# A nanobody on the helical face of a VapC toxin

The surface covered by this nanobody was largely helical, with leucines and phenylalanines lying among lysines, arginines and polar loop residues. It belonged to a VapC family toxin from a type II toxin-antitoxin system of a Nitrospirota bacterium.

Target sequence: MNVKKKILLDSYAILAFLNKEKKYQIVLNLLKEARLGKRLLIMNQINAGEVYYHVKKRNLTENFDKFWKTFLMLPIEFICNDFELVIEAAKLKSIHSISFADCFAAATAIKENVSIVTGDPDFKKLKKKVSVEWLGY

Starting nanobody: QVQLQESGGGLVQAGGSLRLSCAASGSIDLILFDTWYRQAPGKQREWVATMLMGVNKDYASSVEGRFTLSRDNAKNTVYLQMNSLKPEDTAVYYCNLIADFEEYWGQGTQVTVSS

Folding the sequences together gives this model.
């Protein structure tokens, strides 16, 4: 009856939201839908790690641990990486000129048969393999 | 249901200080962003400062070093401490809260800095 629409967030989408960049409202609305149980949001753990080091590197706040705890409470399922998924990401890396981290996002989206929310133009190189919901430029 | 009320504005001489308050009424569980904007007459609303998830603070270059965000969770109130005020800081200051994935705005408080 109520099949929840599942969608993947990459690190670009999350960082754009955290920085209140243009189109952050799209990610805010997805989080609201997920909190209300109307949508399932997923993110690969590698891309969550990108959020960790990008925020940590740019912020010298003594309260980073509080930020990280709050971030982990967002209504997002963090997908772990078994060896099969690592190899699927590696296959994408061997063919496409994109980062290995982006390959994990793409491999996860393919496996889960879902779209990726991103504004990272490198995902244009994957247009025939994954559906992308663009945050736009 | 949630309502924001700014206070603490007023008239101050250049070099002086003011502390703005933004008090939220109603129940709030998850605070995502506390943001201050300002708008001078005839100009576009300008971002001043944001606090992410109650901890990470960022400031517009025009106010960095002079303005400080803080939050009192017991009072559900965010503060903007404004020091070394300049005439160009004259504006209506608006607080903006994103909490529980909803966005709320205050009605604004006037800050006037005379030379």
């Amino acid at each position: 009856m109520n099949v929840k629409k599942k969608i993947l967030l990459d690190s670009y989408a999350i960082l754009a939201f955290l920085n209140k960049e243009k189109k952050y409202q799209i990610v805010l609305n997805l989080l609201k839908e997920a909190r209300l149980g109307k949508r399932l949001l997923i993110m690969n753990q590698i891309n969550a790690g990108e959020v960790y080091y990008h925020v940590k590197k740019r912020n010298l706040t003594e309260n980073f641990d509080k930020f990280w705890k709050t971030f982990l409470m967002l209504p997002i399922e963090f997908i772990c990486n078994d060896f099969e998924l690592v190899i699927e990401a590696a296959k994408l890396k061997s063919i496409h000129s994109i980062s290995f981290a982006d390959c994990f996002a793409a491999a996860t989206a393919i496996k889960e048969n879902v779209s990726i929310v991103t504004g990272d133009p490198d995902f244009k190189k994957l247009k025939k393999k994954v559906s992308v919901e663009w945050l736009g430029y | 249901q949630v309502q924001l009320q700014e206070s603490g504005g007023g008239l101050v001489q250049a070099g002086g200080s003011l502390r703005l308050s933004c008090a939220a009424s109603g129940s709030i569980d998850l605070i995502l962003f506390d943001t201050w904007y300002r708008q001078a007459p005839g100009k576009q609303r300008e971002w001043v400062a944001t606090m992410l998830m109650g901890v990470n603070k960022d400031y517009a270059s025009s106010v960095e070093g002079r303005f400080t965000l803080s939050r009192d969770n017991a009072k559900n109130t965010v503060y903007l401490q404004m020091n070394s005020l300049k005439p160009e800081d004259t504006a209506v200051y608006y607080c903006n809260l994103i909490a529980d994935f909803e966005e709320y705005w205050g009605q604004g408080t006037q800050v006037t800095v005379s030379s």

All structures and outcomes here were computed, and none was confirmed by experiment. Residues are numbered sequentially along each chain, without an antibody numbering scheme. Each variant was made from the current lead, the best design up to that point, and compared with it.

## CDR3 along the target helix

The replacement I98V made computed binding go up. In CDR3, isoleucine had rested against target Y24 and L28. Valine kept only L28, while target Y24 gained a contact with binder F33 and a hydrogen bond with binder E103. The shorter side chain may have let these neighbours settle around the tyrosine. This variant became the current lead.

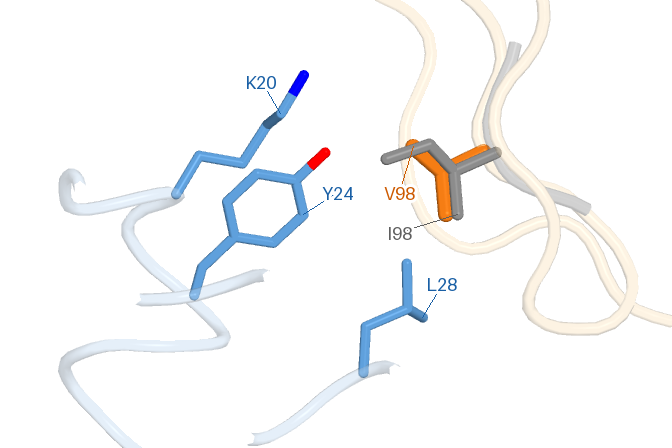
I98V near target K20, Y24 and L28, with the old side chain in gray, the new one in orange and target residues in blue. Each close-up shows one of several predicted models, with close polar atoms joined by dashes; some don't hold up in repeat predictions, and the text doesn't count them.

With E102P, the nanobody was predicted to bind far more weakly. The glutamate had lain against target K32 and formed a salt bridge with it, whereas the proline variant could not be placed reliably on the target. Proline removes the charge, but it also restricts the backbone and lacks an amide hydrogen, so it may have distorted CDR3. The glutamate stayed.

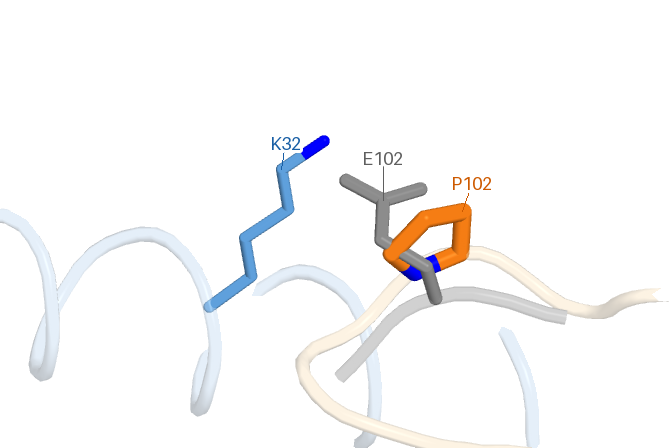
E102P beside target K32, with the variant laid onto the earlier design's pose.

## The CDR1 and CDR2 rim

The modelled interaction got weaker with L30V+K57E, and the pair was dropped. In CDR1, L30 had grazed target T70 and L74, and valine grazed only T70. In CDR2, K57 had only a marginal contact, and glutamate found no lasting partner. These small differences did not explain the loss or show which replacement caused it.

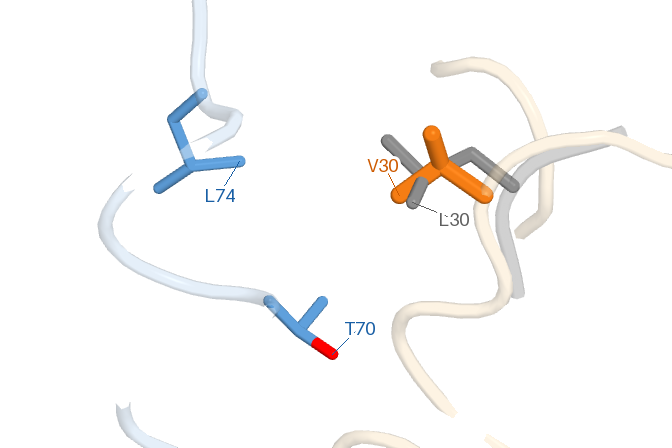
L30V with target T70 and L74.

L30K sent computed binding down sharply and was not kept. The leucine's light contact with target T70 and L74 gave way to a complex with no dependable arrangement. A charge may have been unwelcome near nonpolar target L74, or leucine may have supported the shape of CDR1, but the contacts could not settle this.

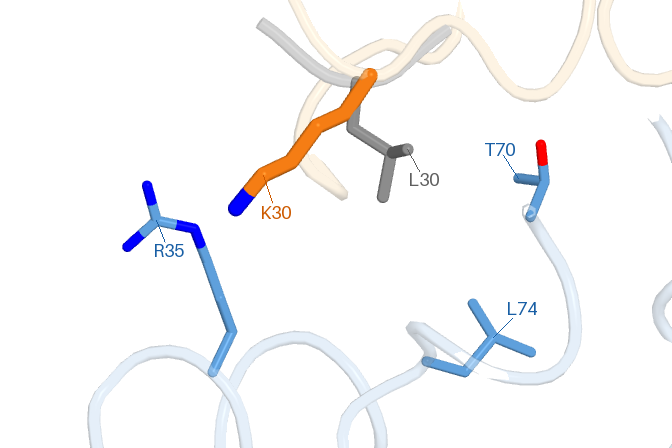
L30K with target R35, T70 and L74.

K57L left predicted binding about the same, so the current lead stood. Leucine made no persistent contact with the target, although neighbouring binder N56 came to rest on target L60. The lysine's positive charge appeared to contribute little.

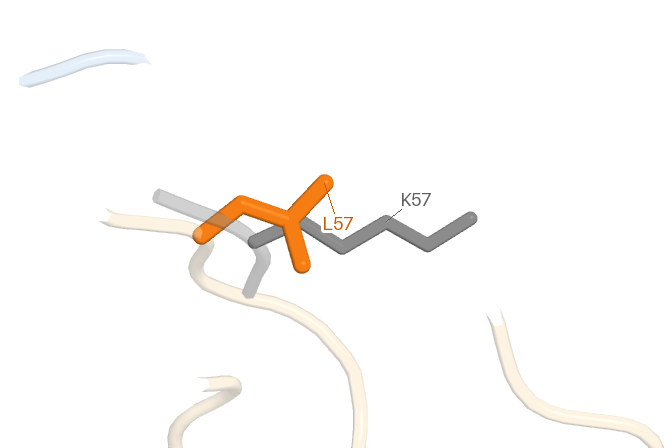
K57L, with no target residue close enough to be drawn.

The D58R variant was predicted to bind more tightly. Aspartate had lacked a stable partner, but arginine lay against target N19 and formed a hydrogen bond to its backbone. Arginine is long and can donate hydrogen bonds, which plausibly let it use a site unavailable to aspartate. That apparently outweighed the nearby positive charge of the target's own R58. D58R joined I98V in the current lead.

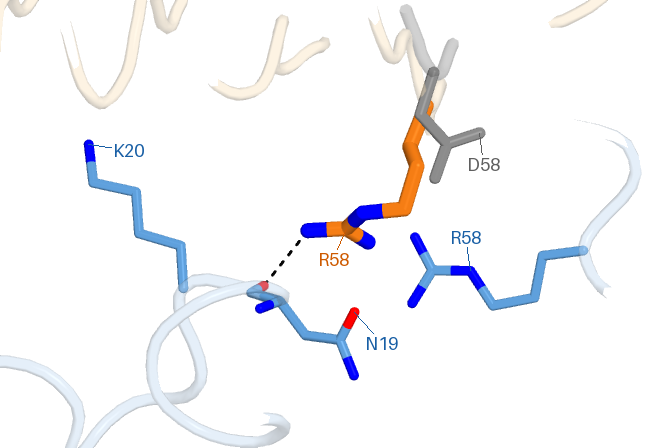
Binder replacement D58R with target N19, K20 and R58.

## CDR3 beside target L28 and K32

With E102N, the modelled interaction was essentially unchanged, and the replacement was not adopted. Asparagine exchanged the salt bridge to target K32 for a hydrogen bond. A neutral polar partner thus seemed sufficient, suggesting that the earlier loss with proline owed more to the backbone than to the missing charge.

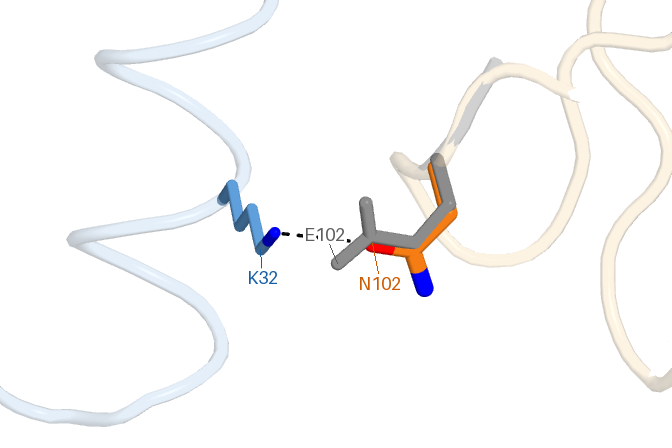
E102N beside target K32.

V98M+F101I also held computed binding about level and was not carried forward. Methionine touched target L28, as valine had. Isoleucine kept the phenylalanine's contacts with target L28, L31, K32 and R35 but did not reach L74 or P75.

The nanobody also shifted on the target. Binder L30 met target F67 and T70, and binder L32 met target F17. Meanwhile, binder Y37 lost its hydrogen bond to target K20, and binder L52 left target L18 and F67. Gains may have offset losses, so neither replacement could be judged neutral by itself.

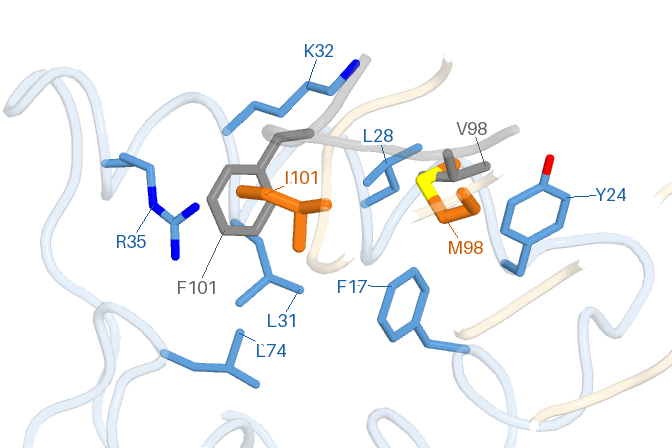
V98M+F101I with target F17, Y24, L28, L31, K32, R35 and L74.

## The patches under CDR2 and CDR3

M53F+N56A made the modelled interaction stronger. Methionine had contacted target F67, T70, F71 and L74. Phenylalanine traded L74 for L18, placing a ring in a nonpolar patch already rich in aromatic side chains. Alanine kept the asparagine's contact with target L60 and added T61.

Nearby, binder V55 left target N63 but gained a backbone hydrogen bond to target T61. The backbones of binder K57 and target L60 formed a hydrogen bond, and binder R58 also leaned on that leucine. The ring may have fitted better, or the small alanine may have let the loops approach, but their contributions were not separated. Both entered the current lead.

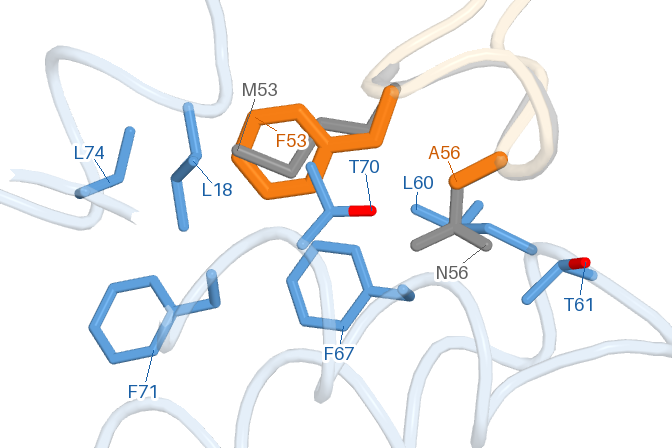
M53F+N56A with target L18, L60, T61, F67, T70, F71 and L74.

E102D made no appreciable difference to predicted binding, and glutamate was retained. The shorter aspartate no longer lay along target K32 but preserved the salt bridge. As with asparagine, the position seemed tolerant of another polar partner for the lysine.

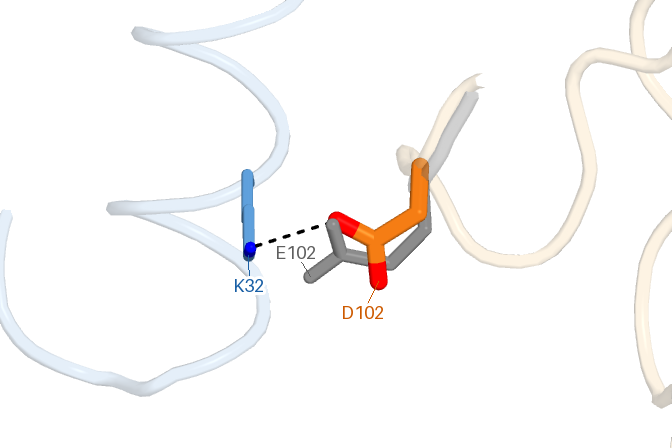
E102D beside target K32.

Computed binding went down with V55T+F101T, which was set aside. Binder T55 touched target T61 but lost the valine's backbone hydrogen bond there and its contacts with target K66 and F67. Binder T101 gave up target L28, L74 and P75. New contacts from binder L30 to target T70 and M73, and a backbone hydrogen bond from binder D100 to target R35, did not compensate. Each threonine brought a hydroxyl to a site of nonpolar contact, and either could have been responsible.

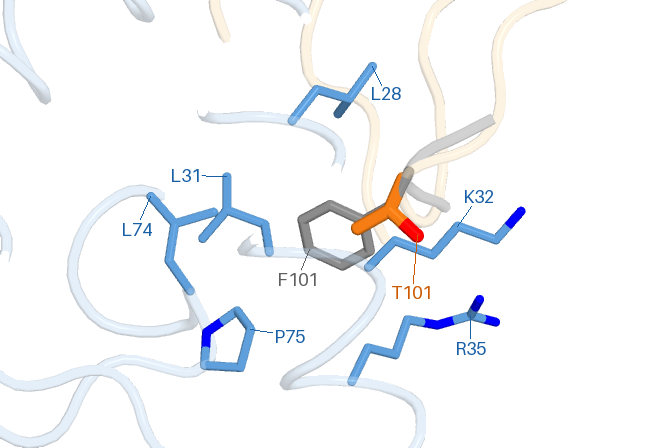
F101T with target L28, L31, K32, R35, L74 and P75.

The single replacement F101L was expected to hurt binding, so phenylalanine stayed. Leucine held on to target L28, L31, K32 and R35 but missed L74 and P75, while binder L30 picked up target M73. The ring probably mattered because it spanned the helix and the adjacent loop. Isoleucine had lost the same reach without a net cost, but alongside V98M and in a shifted complex.

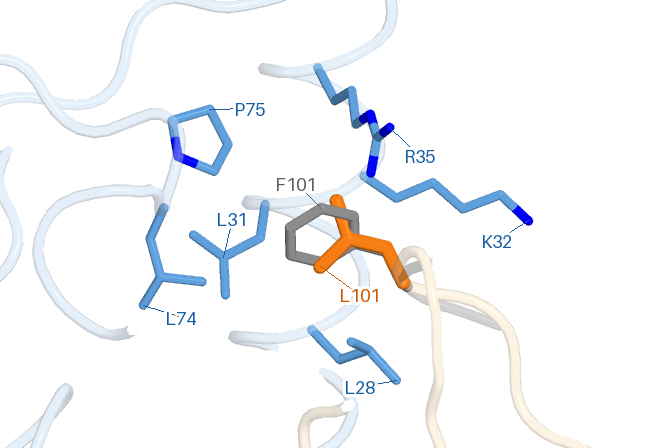
F101L with target L28, L31, K32, R35, L74 and P75.

## CDR2 and CDR1 near the target's phenylalanines

The F53N variant was predicted to bind much more weakly and was discarded. Asparagine touched target T70 and formed a hydrogen bond with it, but abandoned target L18, F67 and F71. Binder Y37 lost its hydrogen bond to target K20, and binder V55 exchanged its links to target T61 and F67 for contact with N63. The new polar bond seemed a poor substitute for covering the hydrophobic patch.

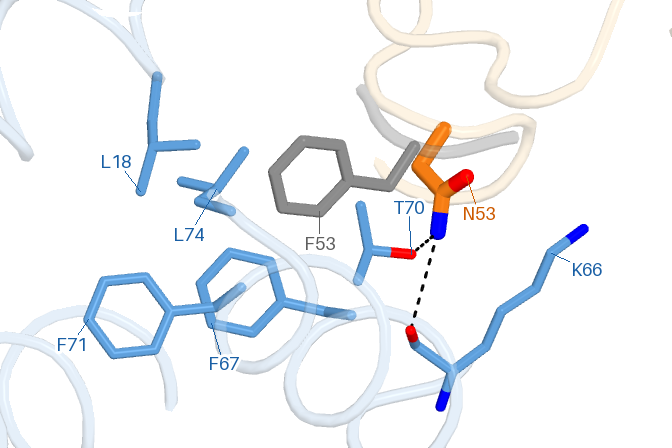
F53N with target L18, K66, F67, T70, F71 and L74.

F53S likewise made the modelled interaction far weaker, leaving the current lead in place. Serine only brushed target K66, F67 and T70. The hydrogen bonds from binder Y37 and V55 disappeared again, V55 met target N63, and binder A56 left target L60. Both small polar replacements suggested that nonpolar bulk at position 53 also steadied contacts elsewhere.

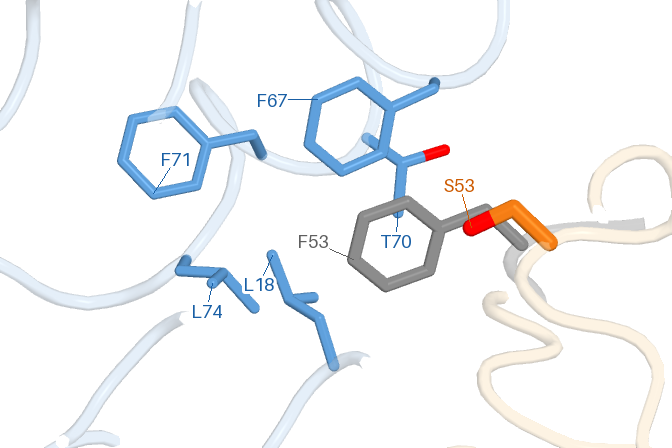
F53S with target L18, F67, T70, F71 and L74.

With L32P, computed binding fell steeply, and leucine was kept. It had made only glancing contact with target F17, L28 and L74, of which proline retained F17. Binder Y37 lost its bond to target K20, and binder R58 drew away from target R58 and L60. Binder V55 and D100 gained contacts with target N63 and R35, respectively. So large a loss at a lightly engaged position suggested that proline had altered the shape of CDR1.

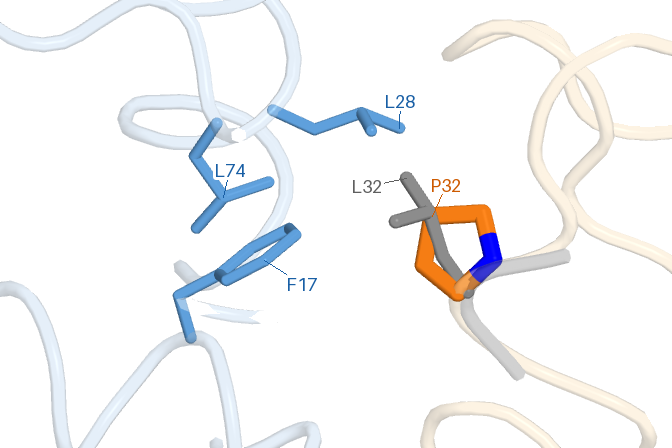
L32P with target F17, L28 and L74.

## The whole interface

The best design overall carried I98V+D58R+M53F+N56A. It was predicted to bind far more tightly than the starting nanobody, and its interface was modelled with confidence.

Final sequence: QVQLQESGGGLVQAGGSLRLSCAASGSIDLILFDTWYRQAPGKQREWVATMLFGVAKRYASSVEGRFTLSRDNAKNTVYLQMNSLKPEDTAVYYCNLVADFEEYWGQGTQVTVSS

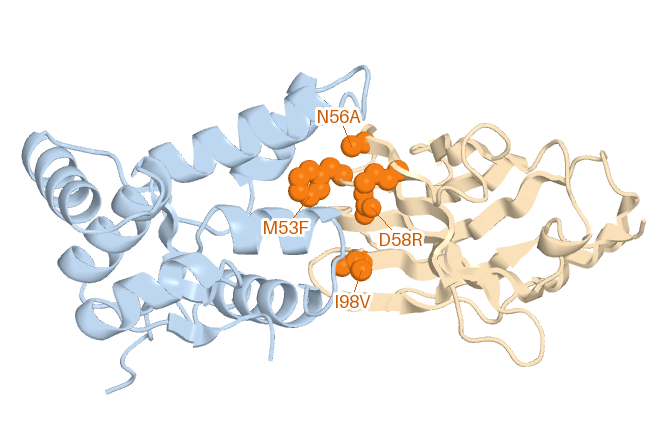
The whole final complex, with the target in pale blue, the binder in pale orange and side chains that differ from the start as orange spheres.

The predictions favored large nonpolar side chains at binder positions 53 and 101, with one phenylalanine covering target L18, F67, T70 and F71 and the other reaching from the helix around target L28 to L74 and P75. They also favored a compact valine at 98, an arginine at 58 able to reach the backbone of target N19 and, in company with F53, alanine at 56. Position 102 accepted glutamate, aspartate or asparagine opposite target K32. Binder F33 and L52 supplied further nonpolar contact, and binder T35, Y37 and N96 formed hydrogen bonds to target K20, although none of these was varied.

The predictions argued against small polar residues at binder position 53, leucine in place of the ring at 101, lysine at 30, and proline at 32 or 102.